Nanobody mutants against a Streptomyces STAS domain

The target is a STAS domain-containing protein from Streptomyces.

Target sequence: MDAIKPAVMHITGRITPADVPRLCEELRHLLRDDGTGGGAPCEVFCDVGGLAQVNLAAVDALARLHLTARRHGSRLRLRNAGPDLLTLLDLVGLPELADAA

Starting nanobody, numbered sequentially: QVQLVESGGGVVQPGRSLRLSCAASGFTLSDNASGWYRQAPGKQRELVASISPGDGSTNYADSVKGRFTISRDNSKNTMYLQMNSLKPEDTAVYYCATAVLRNGNYKQYWGQGTQVTVSS

Here is the predicted structure of the unmutated complex.
Amino acid sequence: MDAIKPAVMHITGRITPADVPRLCEELRHLLRDDGTGGGAPCEVFCDVGGLAQVNLAAVDALARLHLTARRHGSRLRLRNAGPDLLTLLDLVGLPELADAA
Amino acid sequence: QVQLVESGGGVVQPGRSLRLSCAASGFTLSDNASGWYRQAPGKQRELVASISPGDGSTNYADSVKGRFTISRDNSKNTMYLQMNSLKPEDTAVYYCATAVLRNGNYKQYWGQGTQVTVSS
């Protein structure tokens, strides 16, 4: 009867290069088994609705989060991504991330 | 000012070819990720092909692999889409698009679109 909470992280505001390691560490925590049973989640959701600007650091962060999830056998899925962000991800060669829905 | 102008669309029979052009001004096309999108009536806009800045690595939608070729002529600041073996399913308005980094933020620019109609 246990409700399985989705693993969700949020990206908000203006992202700086210093934020990238923090975001990757946050993802790594979400991917670890927290002792509630089961393994690392198959999917982790990243809500980008609060992203203030699509700058170079934000794109770098999303690319690294995507890679980090893949390395742990999981898939990063975006939530609340606007069409402009999805187009950019397609154009820069991150189509798996751009197909998030 | 950034501008993209598509040309080369038209009405053709299945199996024929068309070549689309996207003339860019106000920025250097080869420094920016660029690509072709299409939108059929009642459908969402989809990526057709993209070309990376610098080395020109390409990516294609599965539905067009082997039939379409994206390329770039840096001396003319122009991007192309060669469309061979056209099918009725390729009917759409085709747009060129680019993402340009301005003041630390990506800005996206789109052309007005060119109609491609494949019908017997």

All structures and outcomes here are predicted rather than measured, and real binding may differ.

The first mutant is Asn105→Pro/Gln108→Val, in the nanobody's CDR3. Asn105 rests against target Gln53, while Gln108 touches target Asp84 and Thr87 and hydrogen-bonds to the Asp84 backbone. The modelled interface improves, and this becomes the parent sequence. Both new residues keep the same neighbours; the Gln108 hydrogen bond goes, but binder Tyr37 gains one to target Asp90. More rigid residues may steady the loop, though neither mutation can be credited alone.

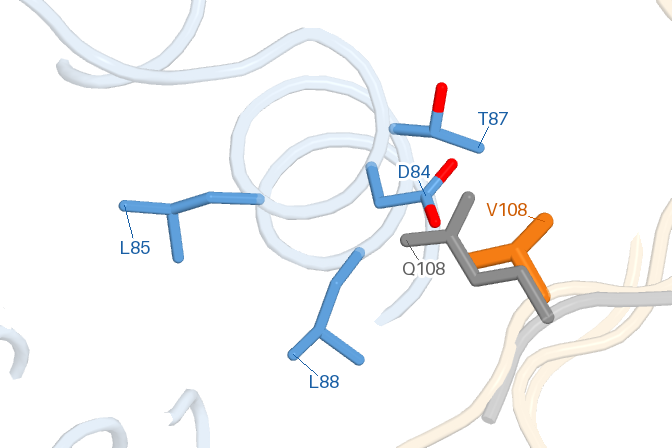
Gln108→Val beside target Asp84, Leu85, Thr87 and Leu88, with the old side chain gray, the new one orange and the target blue. In every panel, a dashed line is a polar contact in that particular model; the text goes by what most predictions agree on, which may be fewer bonds.

Ser34→Gly/Gly35→Leu changes two CDR1 residues that only graze target Leu91. This mutant is predicted to bind far more weakly. It has no reliable pose from which to read contacts. Leucine may be too large for the space glycine leaves, and the new glycine could loosen the backbone.

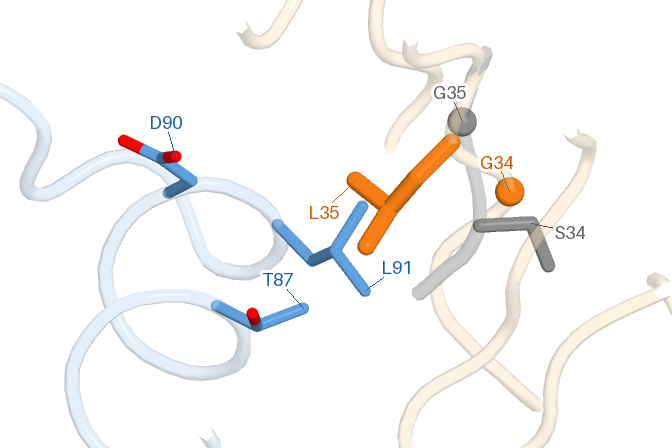
Ser34→Gly/Gly35→Leu laid onto the parent's pose, near target Thr87, Asp90 and Leu91.

In Ser34→Met/Ala99→Glu, both original residues lightly touch target Leu91, and Ala99, in CDR3, also brushes target Leu88. Predicted affinity is much lower, and the nanobody cannot be placed with confidence. Burying a charge beside two leucines is a plausible cost, although the methionine may contribute.

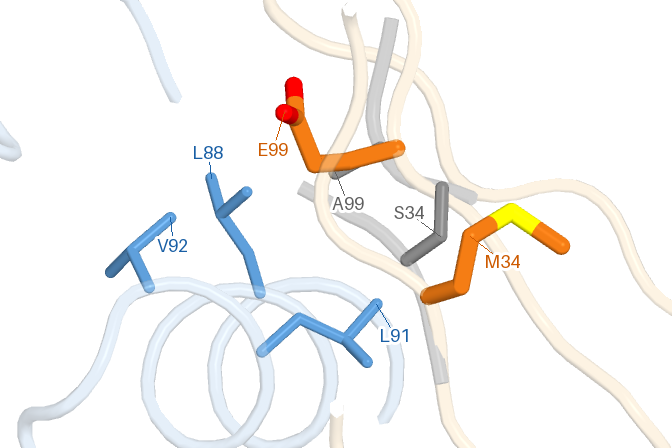
Ser34→Met/Ala99→Glu with target Leu88, Leu91 and Val92.

Gly35→Tyr alone replaces the glycine that skims target Leu91. The modelled interface deteriorates sharply, leaving no dependable pose. Together with the earlier leucine mutant, this suggests that the target helix lies too close to binder position 35 to admit a bulky side chain.

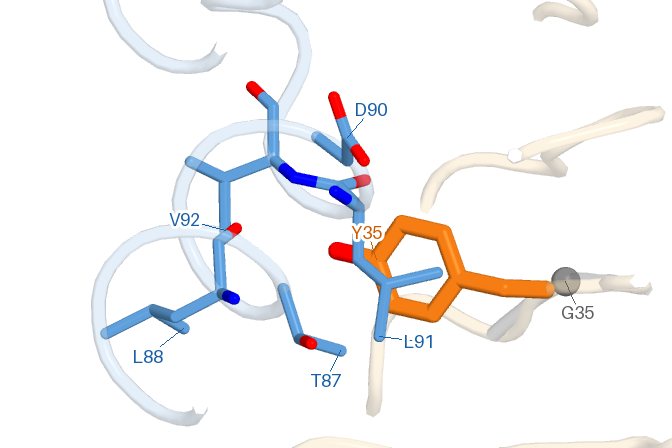
Gly35→Tyr laid onto the parent's pose, near target Thr87, Leu88, Asp90, Leu91 and Val92.

Gly35→Leu/Ser50→Val alters the same glycine along with a CDR2 serine that sits against target Leu91. The modelled interaction gets much weaker. No convincing pose emerges, as with each earlier enlargement of Gly35, so crowding there is the simplest explanation and the valine's effect is unknown.

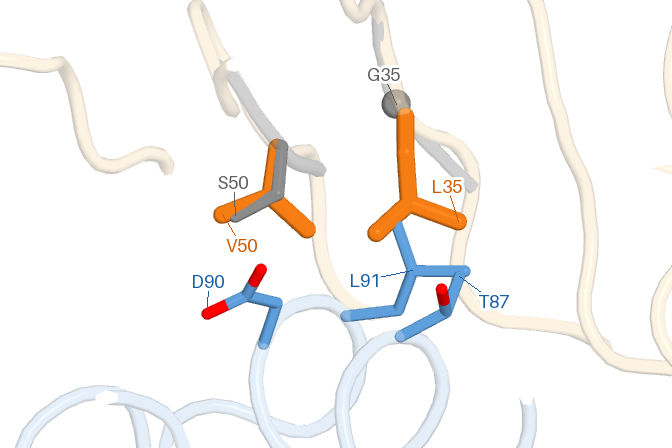
Gly35→Leu/Ser50→Val laid onto the parent's pose, beside target Thr87, Asp90 and Leu91.

Ser34→Trp/Tyr106→His pairs the serine at the fringe of target Leu91 with a CDR3 tyrosine. Tyr106 makes a backbone-to-backbone hydrogen bond with target Val54 and lies against target Asn55, Leu56, Val59 and Leu88. Predicted affinity is lower. His106 keeps that bond, adds one to the Leu56 backbone and touches Val54, but loses Val59, while Trp34 remains peripheral. Binder Leu101 gains contact with target Leu88, but binder Ala33 and Tyr37 lose target Val92 and Leu91, respectively. The extra hydrogen bond may not repay the lost hydrophobic packing.

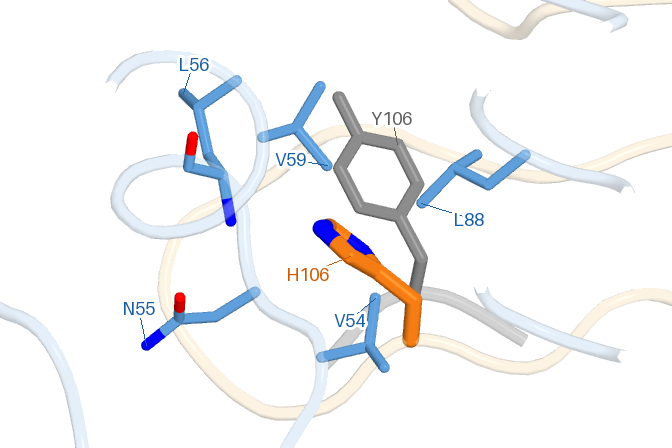
Tyr106→His among target Val54, Asn55, Leu56, Val59 and Leu88.

Ser50→Asn/Gly104→Ser changes the serine against target Leu91 and a CDR3 glycine that brushes target Gln53, Asn55 and Leu56. The mutant is predicted to bind more weakly. Asn50 hydrogen-bonds to the Leu91 backbone and Ser104 to Gln53, while binder Tyr106 loses contact with Asn55. Polar groups must shed water to form such bonds, which may cancel their benefit.

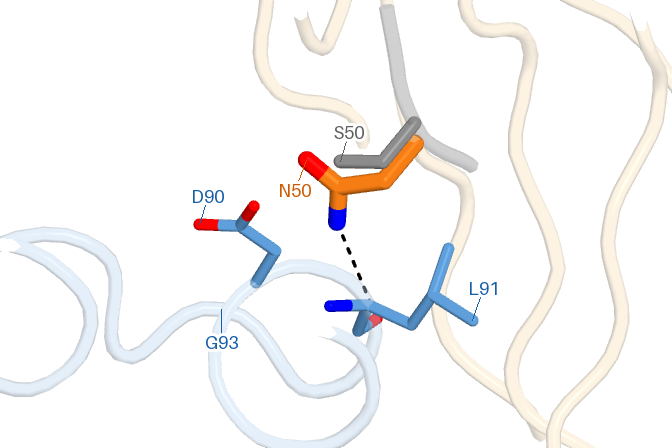
Ser50→Asn beside target Asp90, Leu91 and Gly93.

With Ser50→Thr/Tyr106→Lys, the residues replaced are the serine touching target Leu91 and the tyrosine reaching from the target's Val54 loop to Leu88. The modelled interface deteriorates badly, and no trustworthy pose remains. A flexible, charged lysine is probably a poor substitute for a ring among hydrophobic residues, though the threonine's share is unresolved.

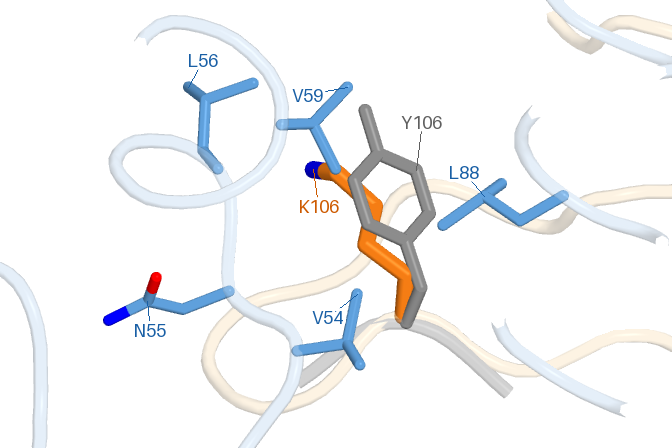
Tyr106→Lys with target Val54, Asn55, Leu56, Val59 and Leu88.

Ser34→Tyr/Tyr106→Phe enlarges the serine near target Leu91 and removes the hydroxyl from the ring beside target Leu56 and Leu88. The modelled interaction gets weaker. Phe106 retains all the tyrosine's contacts and Tyr34 still only grazes Leu91, so the contacts do not explain the result.

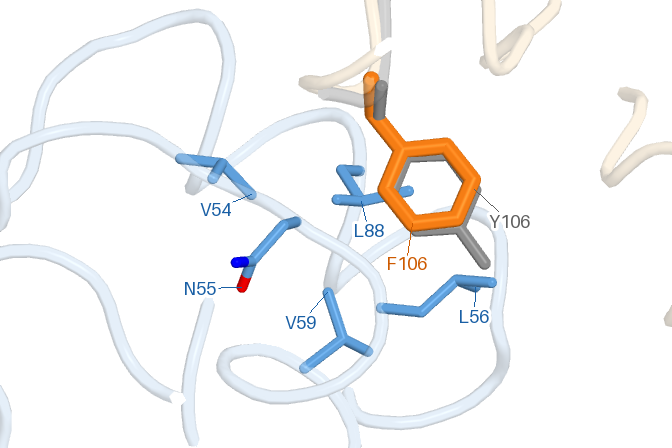
Tyr106→Phe among target Val54, Asn55, Leu56, Val59 and Leu88.

Gly104→Glu puts an acidic side chain where glycine lightly meets target Gln53, Asn55 and Leu56. Predicted affinity is far lower. Glu104 lies against Asn55 and hydrogen-bonds to the Leu56 backbone, but binder Ala33 loses target Val92 and binder Val108 loses target Asp84. Accommodating a side chain here may shift CDR3 at the expense of packing elsewhere.

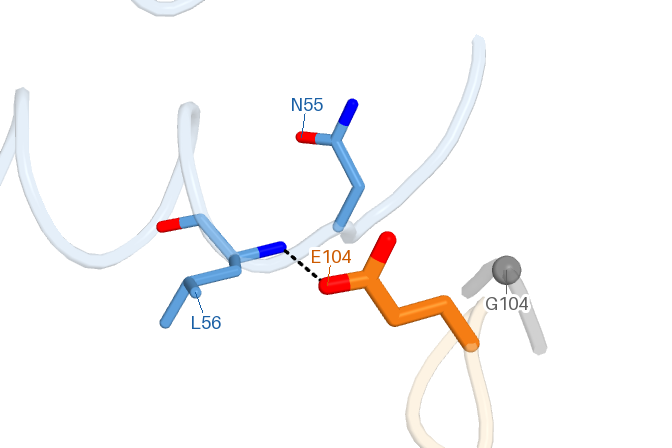
Gly104→Glu beside target Asn55 and Leu56.

Ala33→Trp/Leu101→Glu changes a CDR1 alanine touching target Leu91 and Val92, and a CDR3 leucine that just reaches target Leu56. This mutant is predicted to bind more tightly and becomes the parent sequence. Trp33 keeps the alanine's partners, while Glu101 makes no lasting target contact. Binder Val108 gains a backbone hydrogen bond to target Asp84, and binder Tyr106 loses target Val59. The indole probably covers the hydrophobic helix surface more fully, but the two mutations are not tested separately.

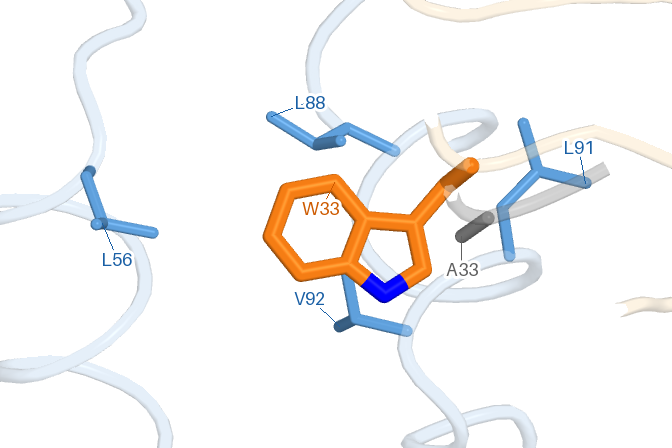
Ala33→Trp with target Leu56, Leu88, Leu91 and Val92.

Ser30→Arg alters a CDR1 residue with no persistent target contact. Predicted affinity is essentially unchanged, and the parent sequence is retained. Arginine finds no steady partner either, presumably because this position lies outside the interface.

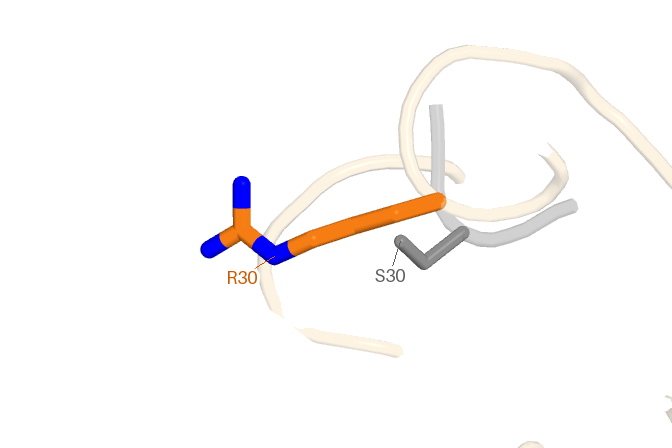
Ser30→Arg, with no target residue near enough to be drawn.

Tyr106→Arg replaces only the tyrosine, which now bonds to the target's Val54 backbone and touches its Asn55, Leu56 and Leu88. The modelled interaction gets far weaker. Arg106 keeps the backbone bond and both leucines but loses Asn55, while binder Trp33 gains Leu56. With so much contact preserved, the likely cost is a positive charge in a site better suited to an aromatic ring.

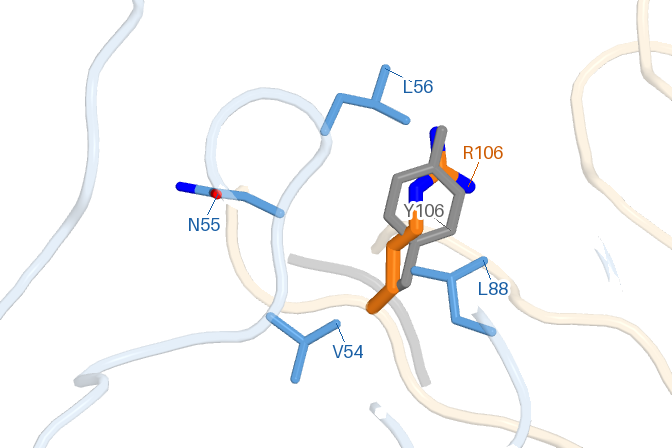
Tyr106→Arg among target Val54, Asn55, Leu56 and Leu88.

Gly104→Ser/Tyr106→Trp changes that same tyrosine and the glycine now skimming target Val54 and Asn55. The modelled interface deteriorates markedly. Ser104 only brushes target Gln53, and Trp106 holds the backbone bond and both target leucines but loses Asn55. Binder Val108 also loses its hydrogen bond to target Asp84. The added bulk at one or both positions may unseat the loop.

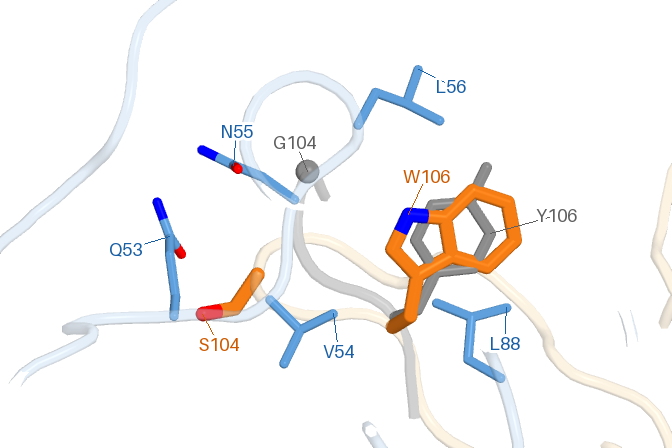
Gly104→Ser/Tyr106→Trp with target Gln53, Val54, Asn55, Leu56 and Leu88.

In Ser50→Ala/Val108→Pro, the original serine contacts target Leu91, while the valine touches target Asp84 and Thr87 and bonds to Asp84 through its backbone. The mutant is predicted to bind much more weakly. Pro108 keeps both neighbours but loses the bond, as expected of a residue with no amide hydrogen. Ala50 scarcely reaches Leu91, and binder Tyr37 loses Thr87. Both mutations may loosen the hold on this helix.

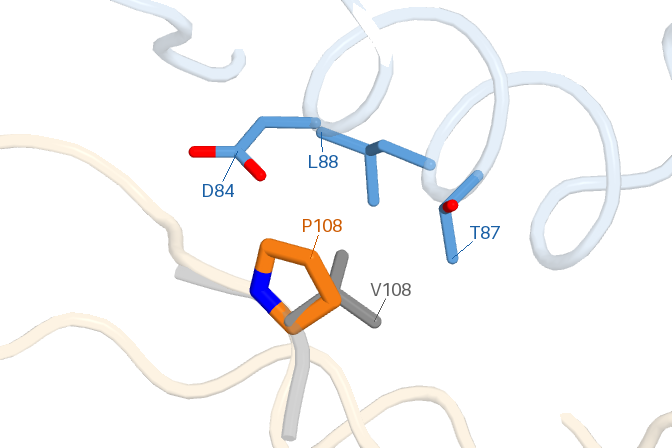
Val108→Pro beside target Asp84, Thr87 and Leu88.

Pro105→Phe/Val108→His puts aromatic rings in place of the proline against target Gln53 and the valine against target Asp84 and Thr87. Predicted affinity is much lower, and the pose is too uncertain to assign contacts. Either ring might crowd the meeting of CDR3 and the target.

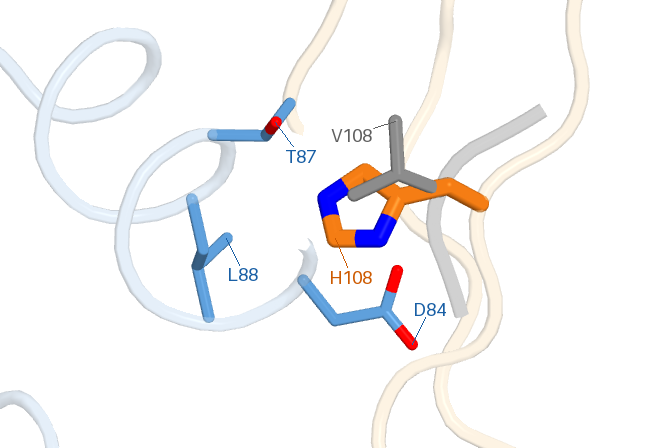
Val108→His with target Asp84, Thr87 and Leu88.

Pro105→Ala changes only the proline resting on target Gln53. The modelled interaction gets stronger, and the mutation is kept. Ala105 still touches Gln53, and neighbouring Tyr106 now packs against target Val54 as well as bonding to its backbone. Releasing proline's constraint may let the two backbones settle together more closely.

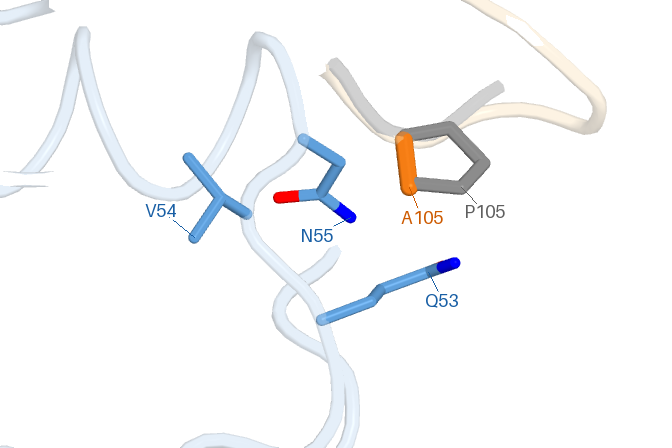
Pro105→Ala beside target Gln53, Val54 and Asn55.

This last mutant is the best of the series. It differs from the starting nanobody by Ala33→Trp/Leu101→Glu/Asn105→Ala/Gln108→Val, is predicted to bind far more tightly, and has a confidently modelled interface.

Final sequence: QVQLVESGGGVVQPGRSLRLSCAASGFTLSDNWSGWYRQAPGKQRELVASISPGDGSTNYADSVKGRFTISRDNSKNTMYLQMNSLKPEDTAVYYCATAVERNGAYKVYWGQGTQVTVSS

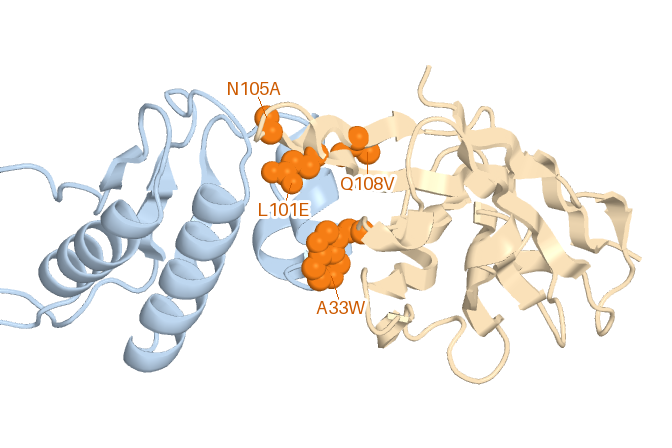
The whole final complex, with the target pale blue, the binder pale orange and side chains that differ from the start as orange spheres.

The predictions favor a binder that pairs with the target's Val54 loop while covering the helical surface from Asp84 to Val92. Binder Tyr106 links the two through its backbone bond to Val54 and its packing against Leu56 and Leu88. Every mutant replacing it fares worse, although only arginine is tested alone. Beside it, the preferred residues are glycine at 104, a small alanine at 105, and valine at 108, whose backbone can bond to target Asp84.

Along the helix, the favored design places a large hydrophobic Trp33, introduced together with Glu101, over target Leu91 and Val92. The nanobody framework supplies the rest: Tyr37 touches target Thr87 and Leu91 and bonds to Asp90, Leu47 meets Asp90, and Trp110 meets Thr87.

The predictions argue against bulk at binder position 35, glutamate at 104 and positive charge at 106. Changes at 34, 50 and 99, phenylalanine at 105, and proline or histidine at 108 also look unfavorable, but only on the evidence of double mutants. Extra hydrogen bonds bring no predicted gain in mutants that disturb the packing around Gly104 and Tyr106 by replacing either residue.